# Antibody Fv variants against an OmdA domain containing protein

The target is an OmdA domain containing protein from Mycobacteriaceae.

Target sequence: MTEREVLDVRAPEHWEQWLEANHDTASDVWVRLFNKAAGDVPLGYGEAVEIALCFGWIDSLARGYDEVSRIQRFSPRTPKSAWSKSNVDRVTRLIESGRMRPQGLRHVDAAKAEGRWPPIQADGGTP

Starting Fv, numbered sequentially along each chain: VH: QVQLVQSGAEVKKPGASVKVSCKAFGYTFLKYELHWVRQAPGQGLEWVGWIFNGSGDTNYAQKFQGRVTMTRDTSISTAYMELSRLRSDDTAVYYCARERTPKDPTVIWGQGTMVTVSS VL: DIQMTQSPSSVSASVGDRVTIACRASESIDKHLNWYQQRPGKAPQLLIYAASKLQSGVPSRFSGSGSGTDFTLTINSLQPEDFATYYCQQEHSEPLTFGGGTKLEIK

In silico complex, binder last:
């Protein structure tokens, strides 16, 4: 079970290629992310989230994997997927830089049409 | 004797901040994710967020975004949750919980920290 | 957010009885469903993960079943130490959400 769900990504391009091939057919995937204790970090968490957002995918749960890594779950956004401030900021930068793909943009457009963009923060939610 | 030990009860006024600690014993702190979950008196459970102790990465429930900060000090195997701009409906027991891994399906909970917010 | 609805909200039963607690999710969560036991004054403890897998040390009288939206927790041959509140919890998507709880009272 876990072996089929874990993607051992060694470069950002590997993650992007996987999403290009699987984003519209897979229900989720767990991506192995290495912590700083492992030395070089071939794919950072923030970078992994940015690439996923381009395809309309989002991170959720994390689990420890071994002494040098964790696995991070990614799945397609649903119509009810929440938009965090950090993900709104990431998407805004991705649109400005021309990296956002049509698949990801459709989710942004849907959120705007439903009045969920930008999200309403909890009381006192300013930095 | 794997366990999580939390800091003691706190009484705060509205508008203040609270910082709850969660010290880990008997396991490799860096290897696990910690969740924070709260329970208002007589009520059910509410998820606040998680921190992965190895990297310091966090993810918070939208309801708490902007008011909660989760950190850890790896040198003393301790995680922290700070909640700011407290209001009376933040009164709850706050729990830390060590999440399971593929090789270790055990979930461990701290004893809870009562935070009371009253004027 | 995925809403988790538990029923019943409370139940009284005798030692030796079979008790079944239901949990319904507002949308499909596959098998990403956990069951917790919380004794009075104590932290919750995981009983079942992935809808049906028993946590280490949990007696075999506990079992879980279901997938999609409908899940059950069954306690066969109820024991005095099973007096507690039981919560289901989904981990399919964030925010993680819990059911409202089922309080089990021993007659």
């Amino acid at each position: 079970m876990t072996e089929r769900e874990v993607l051992d990504v060694r470069a950002p391009e590997h993650w992007e290629q996987w999403l290009e091939a699987n984003h519209d057919t897979a229900s989720d995937v767990w991506v192995r992310l290495f912590n700083k204790a492992a030395g070089d970090v071939p794919l950072g968490y923030g970078e992994a989230v940015e690439i996923a957002l381009c395809f309309g995918w989002i991170d959720s749960l994390a689990r420890g994997y071994d002494e040098v890594s964790r696995i991070q779950r990614f799945s397609p956004r649903t119509p009810k997927s929440a938009w965090s401030k950090s993900n709104v900021d990431r998407v805004t930068r991705l649109i400005e830089s021309g990296r956002m793909r049509p698949q990801g943009l459709r989710h942004v457009d849907a959120a705007k049409a439903e009045g969920r963009w930008p999200p309403i923060q909890a009381d006192g939610g300013t930095p | 004797q794997v366990q999580l030990v939390q800091s003691g009860a706190e009484v705060k006024k509205p508008g203040a901040s609270v910082k709850v600690s969660c010290k880990a014993f008997g396991y490799t702190f860096l290897k696990y994710e910690l969740h924070w979950v709260r329970q208002a008196p007589g009520q059910g459970l509410e998820w606040v967020g998680w921190i992965f102790n190895g990297s310091g990465d966090t993810n918070y429930a939208q309801k708490f975004q902007g008011r909660v900060t989760m950190t850890r000090d790896t040198s003393i195997s301790t995680a922290y949750m700070e909640l700011s701009r407290l209001r009376s409906d933040d009164t709850a027991v706050y729990y830390c919980a060590r999440e399971r891994t593929p090789k270790d399906p055990t979930v461990i909970w701290g004893q809870g920290t009562m935070v009371t917010v009253s004027s | 957010d995925i809403q988790m609805t538990q029923s019943p909200s409370s139940v009284s039963a005798s030692v030796g009885d079979r008790v079944t607690i239901a949990c319904r999710a507002s949308e499909s969560i596959d098998k990403h469903l956990n069951w917790y036991q919380q004794r009075p004054g104590k932290a919750p403890q995981l009983l079942i993960y992935a809808a049906s897998k028993l946590q280490s040390g949990v007696p075999s009288r506990f079992s879980g079943s279901g997938s999609g939206t409908d899940f059950t927790l069954t306690i066969n041959s109820l024991q005095p130490e099973d007096f507690a509140t039981y919560y289901c919890q989904q981990e399919h998507s964030e925010p993680l959400t819990f059911g409202g709880g089922t309080k089990l009272e021993i007659k």

All structures and binding outcomes here come from prediction, not from measurement.

## The heavy-chain loops

Round 1 changes heavy-chain Ser55 to Arg, and the predicted outcome is a loss of binding. Ser55, in CDR-H2, hydrogen bonds to target Arg70, whereas the variant cannot be placed reliably on the target. A long, positive side chain beside Arg70 plausibly repels it. The starting design remains the reference, the best design so far and the basis for each new variant.

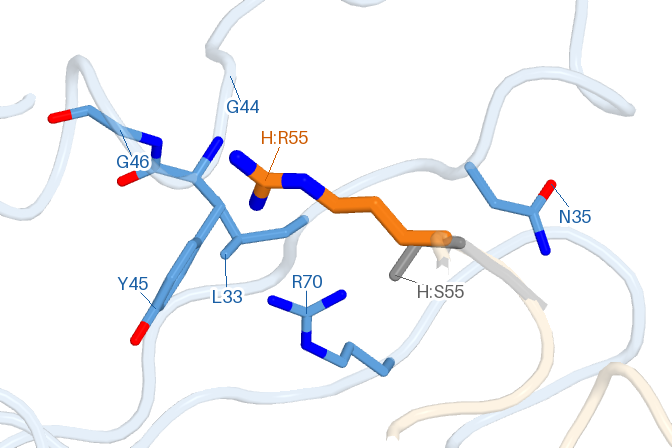
Heavy-chain Ser55 to Arg is overlaid on the reference pose near target Asn35, Tyr45 and Arg70, with the old side chain gray, the new one orange and target residues blue. The close-ups each come from a single predicted structure, whose polar contacts are dashed; the text follows the consensus of the predictions, so the two can differ.

Round 2 changes heavy-chain Lys31 to Gln, and the variant is predicted to bind about as well as the reference. Lys31, in CDR-H1, only grazes target Gly64, Tyr65 and Asp66. Gln31 rests against target Glu67, while heavy-chain Gln62 loses its hydrogen bond to target Gln121. These small changes may offset each other, and Lys31 stays.

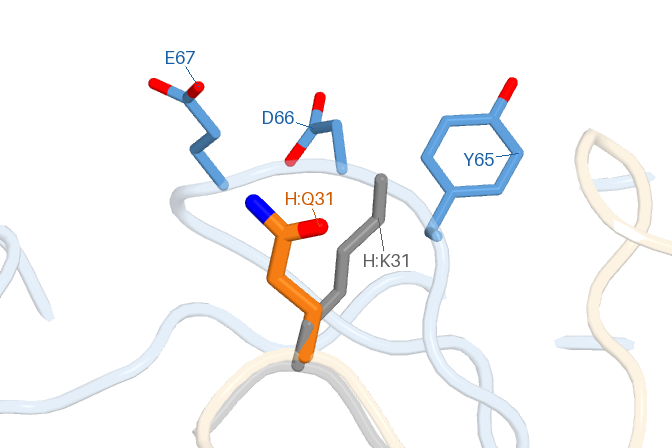
Heavy-chain Lys31 to Gln is shown beside target Tyr65, Asp66 and Glu67.

Round 3 combines heavy-chain Lys31 to Asn, Asp57 to Ile and Pro102 to Gln, and predicted affinity goes down. In the reference, Asp57 lies against target Tyr45 and forms a salt bridge with target Arg70, while Pro102 in CDR-H3 contacts target Ile71. The variant has no dependable binding mode and is dropped. Losing the charge pair or the nonpolar contact could be responsible, but the replacements cannot be judged separately.

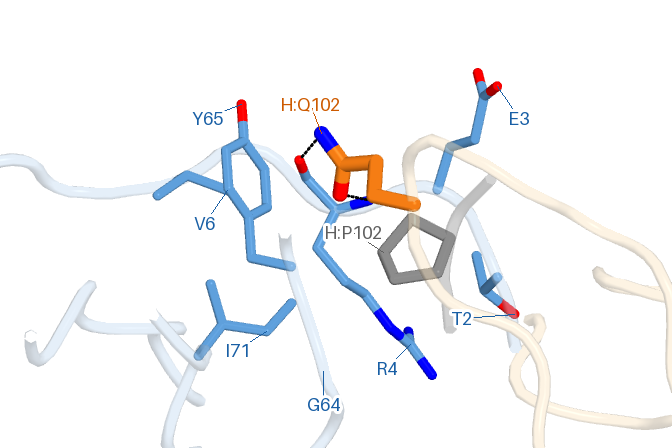
Heavy-chain Pro102 to Gln is shown near target Glu3, Tyr65 and Ile71.

Round 4 changes heavy-chain Glu33 to Arg, Gly54 to Ala and Pro102 to Asn, and the computed outcome is a large loss of binding. Glu33 hydrogen bonds to the backbone of target Ala62 and pairs with target Arg63, whereas Gly54 only skims target Asn35. The variant's placement is uncertain. Reversing the charge beside Arg63 is a likely contributor, perhaps compounded by removing the proline from target Ile71. None of the replacements is kept.

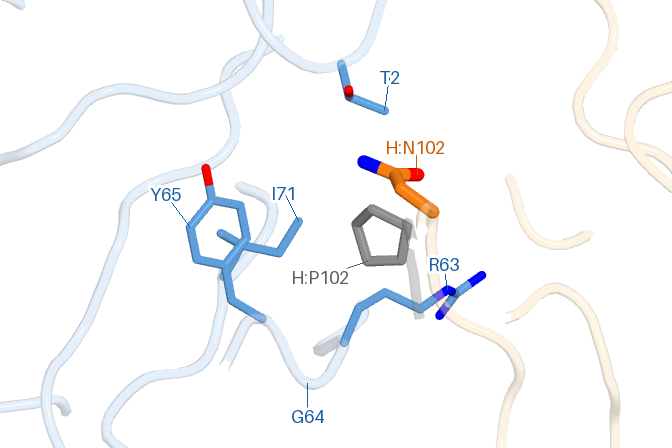
Heavy-chain Pro102 to Asn is overlaid on the reference pose near target Gly64, Tyr65 and Ile71.

Round 5 changes heavy-chain Phe52 to Asn, Asp57 to Val and Thr58 to Ile. Versus the reference, this variant is predicted to be much the weaker binder. Phe52 covers target Gly64 and Arg70, Asp57 pairs with that same arginine, and Thr58 hardly reaches target Tyr45. No reliable complex emerges, possibly because Arg70 loses its aromatic and acidic partners together. The reference is unchanged.

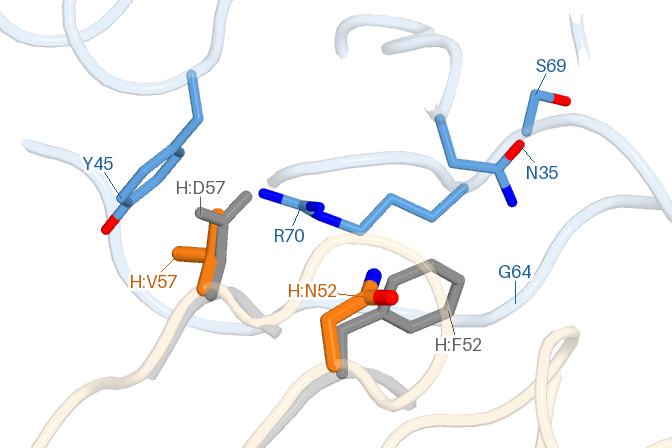
Heavy-chain Phe52 to Asn and Asp57 to Val are overlaid on the reference pose near target Tyr45, Gly64 and Arg70.

Round 6 changes heavy-chain Arg100 to Ala, and modelled affinity goes down. Arg100, in CDR-H3, sits close to the like charge of target Arg63, so its removal might seem helpful. Yet the variant has no well-defined pose, and the contacts do not explain the loss. Arg100 stays.

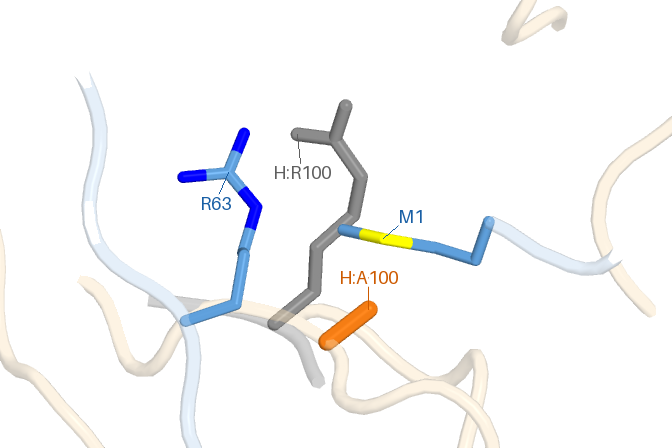
Heavy-chain Arg100 to Ala is shown with target Met1 and Arg63.

Round 7 changes heavy-chain Asp57 to Gly, and the predicted result is a loss of binding. Glycine has no side chain to meet target Tyr45 or pair with target Arg70, and the variant cannot be positioned with confidence. This single replacement suggests that Asp57 matters in itself, consistent with rounds 3 and 5, although added loop flexibility may contribute. Asp57 is retained.

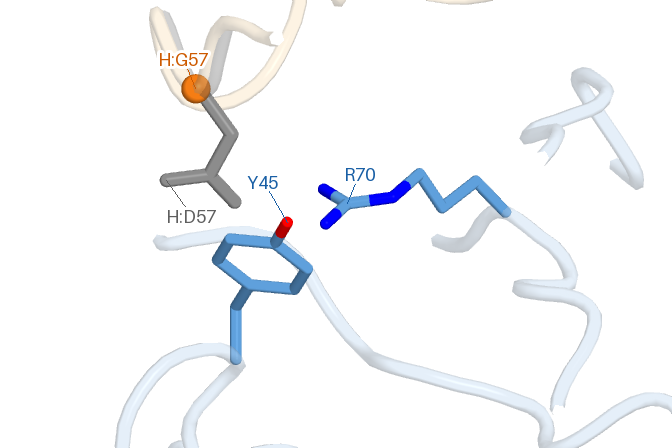
Heavy-chain Asp57 to Gly is overlaid on the reference pose beside target Tyr45 and Arg70.

## The light-chain loops and CDR-H2

Round 8 changes light-chain Ser93 to Asp, and the variant is expected to be a weaker binder than the reference. Ser93, in CDR-L3, has no consistent target contact, and the variant's pose is unresolved, so the contacts offer no explanation. The replacement is set aside.

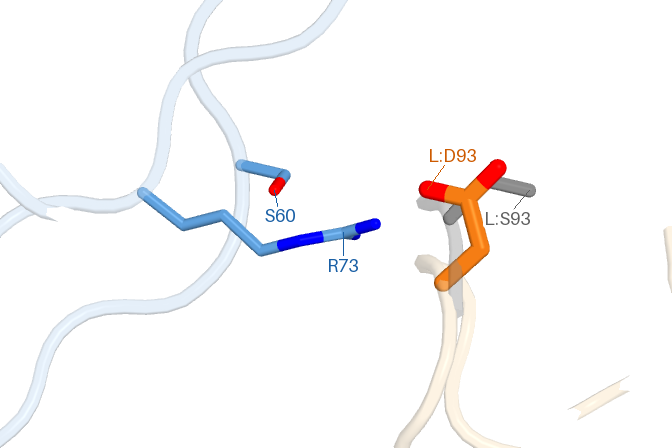
Light-chain Ser93 to Asp is shown near target Ser60 and Arg73.

Round 9 changes heavy-chain Ser55 to Asp, and predicted affinity goes up. The serine's hydrogen bond to target Arg70 gives way to contact with target Asn35, and the Fv shifts. Heavy-chain Glu33 now packs against target Arg63, heavy-chain Pro102 against target Tyr65 and light-chain His32 against target Arg73. Heavy-chain packing at target Ala62 and the hydrogen bond to target Gln121 are lost. Together with round 1, this suggests that the surroundings of Arg70 favor negative over positive charge. The variant becomes the reference.

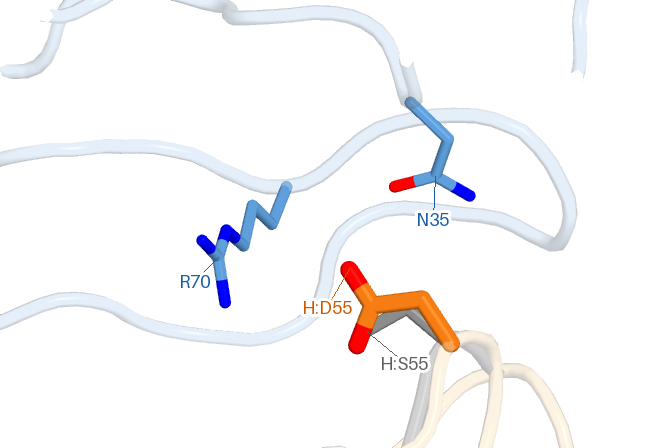
Heavy-chain Ser55 to Asp is shown near target Asn35 and Arg70, with the earlier binder overlaid on the variant's pose.

Round 10 changes light-chain His32 to Leu, and the computed outcome is a loss of binding. In the reference, this CDR-L1 histidine hydrogen bonds to target Asp28 and lies against target Arg73. Leucine cannot make that bond and scarcely reaches Arg73, which may explain the decline. The pose also moves, restoring contacts at target Ser60 and Ala62 while giving up packing at target Glu3, Arg63 and Glu67. His32 stays.

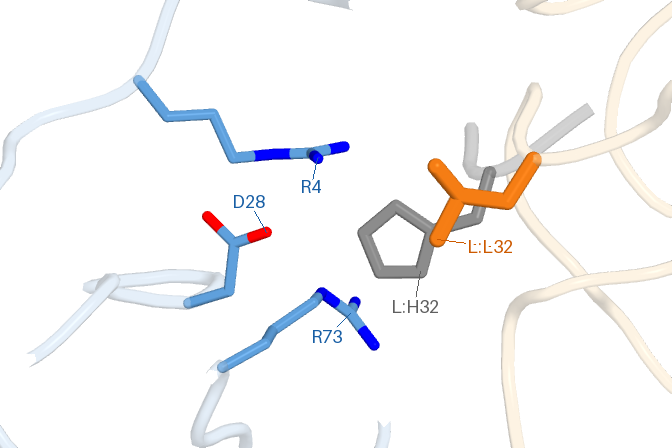
Light-chain His32 to Leu is shown with target Arg4, Asp28 and Arg73.

## The center of the site around target Arg63

Round 11 changes heavy-chain Glu99 to Arg. Versus the reference, the variant is predicted to be a far weaker binder. Glu99, in CDR-H3, lies against target Arg63 and forms a salt bridge with it, while the variant yields no trustworthy complex. Turning an attractive pair into a bulky, repulsive one is the likely cause, and Glu99 is kept.

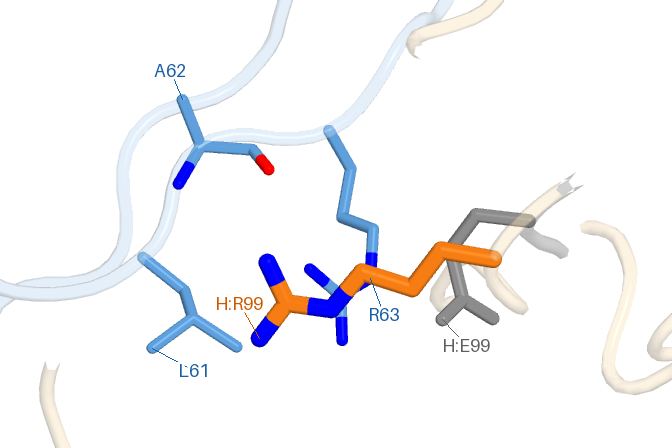
Heavy-chain Glu99 to Arg is overlaid on the reference pose beside target Leu61, Ala62 and Arg63.

Round 12 combines heavy-chain Lys31 to Leu, Glu99 to Asp and Arg100 to Glu, and modelled affinity falls sharply. In the current reference, Lys31 contacts the acidic target residues Asp66 and Glu67, while Glu99 and Arg100 sit by target Arg63. The variant lacks a settled pose and is discarded. Leucine forfeits a complementary charge and aspartate has a shorter reach, but neither effect is isolated. Extra negative charge near Arg63 does not rescue this combination.

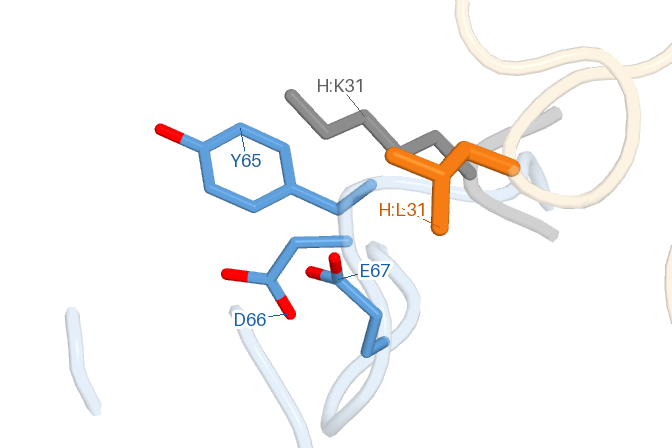
Heavy-chain Lys31 to Leu is shown beside target Tyr65, Asp66 and Glu67.

Round 13 changes heavy-chain Glu33 to Asp, heavy-chain Lys103 to Phe and light-chain Glu94 to Phe, and the predicted outcome is a large gain in binding. Asp33 still touches target Arg63, though without the salt bridge. Position 103 exchanges contact with target Glu3 for aromatic packing against target Tyr65. Phe94 keeps the contact with target Leu61, extends to Ala62 and makes a backbone-to-backbone hydrogen bond with target Ser60.

Elsewhere, heavy-chain Trp50 regains target Ala62, light-chain Ser26 and Glu27 engage target Lys80, and heavy-chain Pro102 leaves target Glu3. Better coverage of the target strand by nonpolar rings is a plausible explanation, although no single replacement can take the credit. All three pass into the new reference.

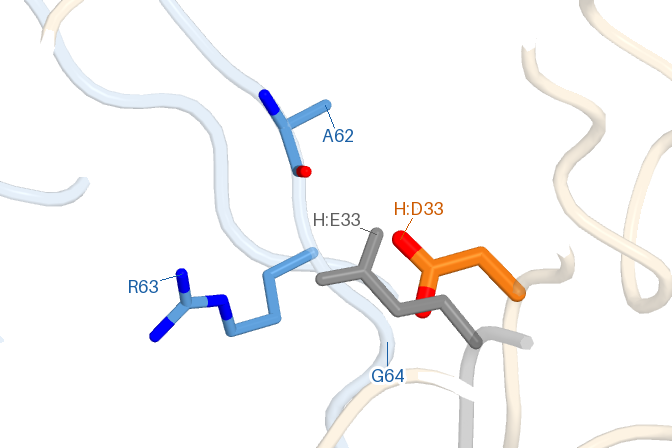
Heavy-chain Glu33 to Asp is shown with target Ala62, Arg63 and Gly64.

## Aromatic positions along the target strands

Round 14 changes heavy-chain Phe52 to Trp, and the variant is predicted to be a stronger binder than the reference. Tryptophan preserves the packing against target Gly64, Ser69 and Arg70 and adds a hydrogen bond to target Asn35. Its indole ring offers both a broad face and an NH donor, which appears to outweigh the loss of contact between heavy-chain Asp33 and target Arg63. Trp52 is carried forward.

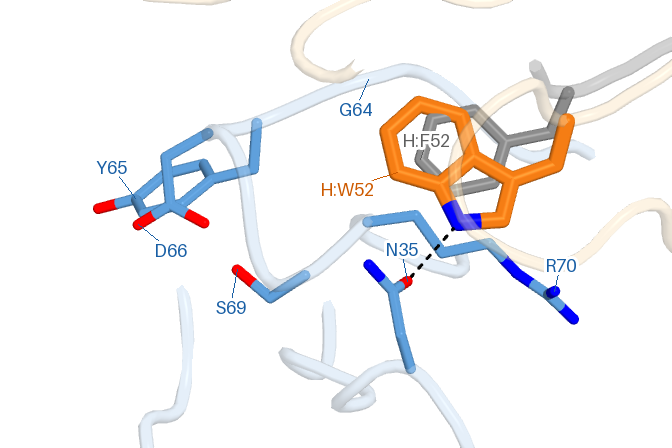
Heavy-chain Phe52 to Trp is shown among target Asn35, Gly64, Ser69 and Arg70.

Round 15 changes light-chain Phe94 to Arg, and computed affinity holds about steady. Arginine gives up the packing at target Leu61 and Ala62, but forms a salt bridge with target Asp59 and hydrogen bonds to the backbone of target Ser60. Among other adjustments, heavy-chain Glu99 regains a salt bridge to target Arg63, and heavy-chain Pro102 loses target Tyr65. Polar gains seem to balance nonpolar losses, and the reference keeps Phe94.

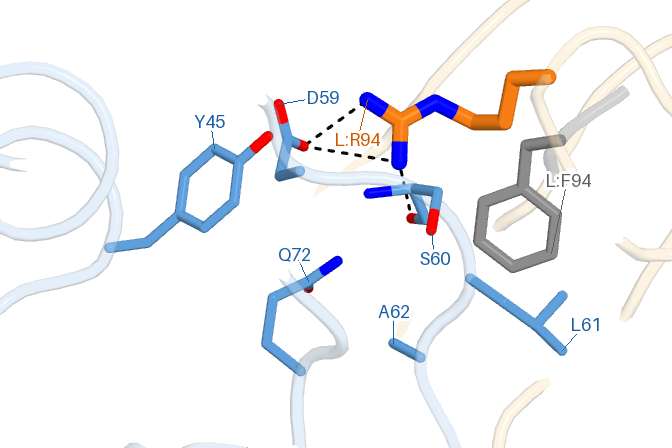
Light-chain Phe94 to Arg is shown beside target Asp59, Ser60, Leu61 and Ala62.

Round 16 changes heavy-chain Trp50 to Leu, light-chain His32 to Gln and light-chain His92 to Gln, and the predicted outcome is a large loss of binding. Trp50 spans target Ala62 and Arg70, whereas Leu50 merely brushes target Leu61. Gln32 contacts target Arg73 more fully than the histidine does, and Gln92 adds hydrogen bonds to target Ser60 and Arg73. The Fv shifts, however, and heavy-chain Lys31, Trp52 and Asp57 lose packing at target Glu67, Ser69 and Arg70, respectively. Removal of the large ring may drive the loss, though it is not tested alone. The variant is not adopted.

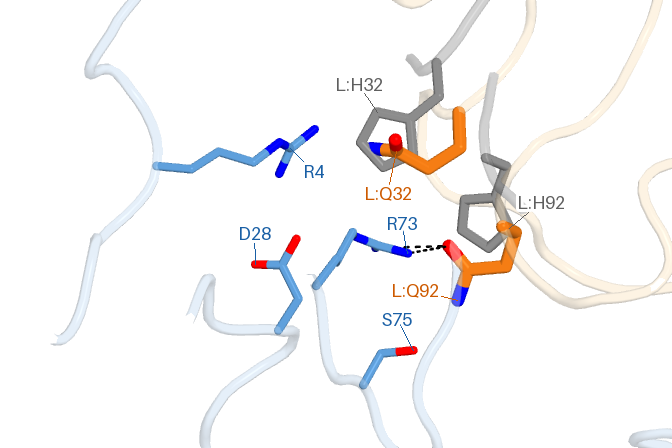
Light-chain His92 to Gln and His32 to Gln are shown near target Asp28, Arg73 and Ser75.

## The interface as a whole

The best design carries heavy-chain Glu33 to Asp, Phe52 to Trp, Ser55 to Asp and Lys103 to Phe, with light-chain Glu94 to Phe. It is predicted to bind far better than the starting Fv, and its interface is modelled with confidence.

Final sequence: VH: QVQLVQSGAEVKKPGASVKVSCKAFGYTFLKYDLHWVRQAPGQGLEWVGWIWNGDGDTNYAQKFQGRVTMTRDTSISTAYMELSRLRSDDTAVYYCARERTPFDPTVIWGQGTMVTVSS VL: DIQMTQSPSSVSASVGDRVTIACRASESIDKHLNWYQQRPGKAPQLLIYAASKLQSGVPSRFSGSGSGTDFTLTINSLQPEDFATYYCQQEHSFPLTFGGGTKLEIK

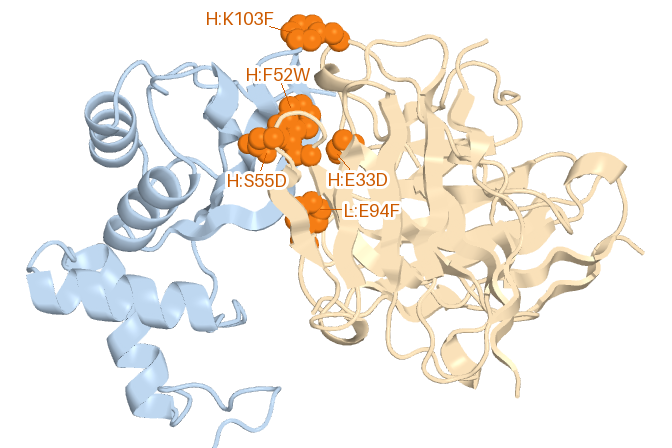
The final complex shows the target in pale blue and the binder in pale orange, with side chains that differ from the start as orange spheres.

The predictions favor a binder that covers the target strands between Ser60 and Arg73 with rings and well-placed acids. Around target Arg70, this means tryptophans at heavy-chain positions 50 and 52, and aspartates at 55 and 57, both of which form salt bridges with it in the final model. Heavy-chain Pro102 and Phe103 provide nonpolar surface for target Tyr65, and heavy-chain Lys31 faces target Asp66 and Glu67. Light-chain position 94 accepts either Phe for packing or Arg for pairing with target Asp59.

Near target Arg63, the favored design keeps acids at heavy-chain positions 33 and 99 and light-chain position 91, with the last supplying the final salt bridge. The predictions disfavor arginine at heavy-chain positions 55 and 99, trimming away heavy-chain Asp57 or Arg100, leucine at light-chain position 32 and aspartate at light-chain position 93. They also disfavor combinations that remove the ring at heavy-chain position 50 or 52, even when new hydrogen bonds form elsewhere.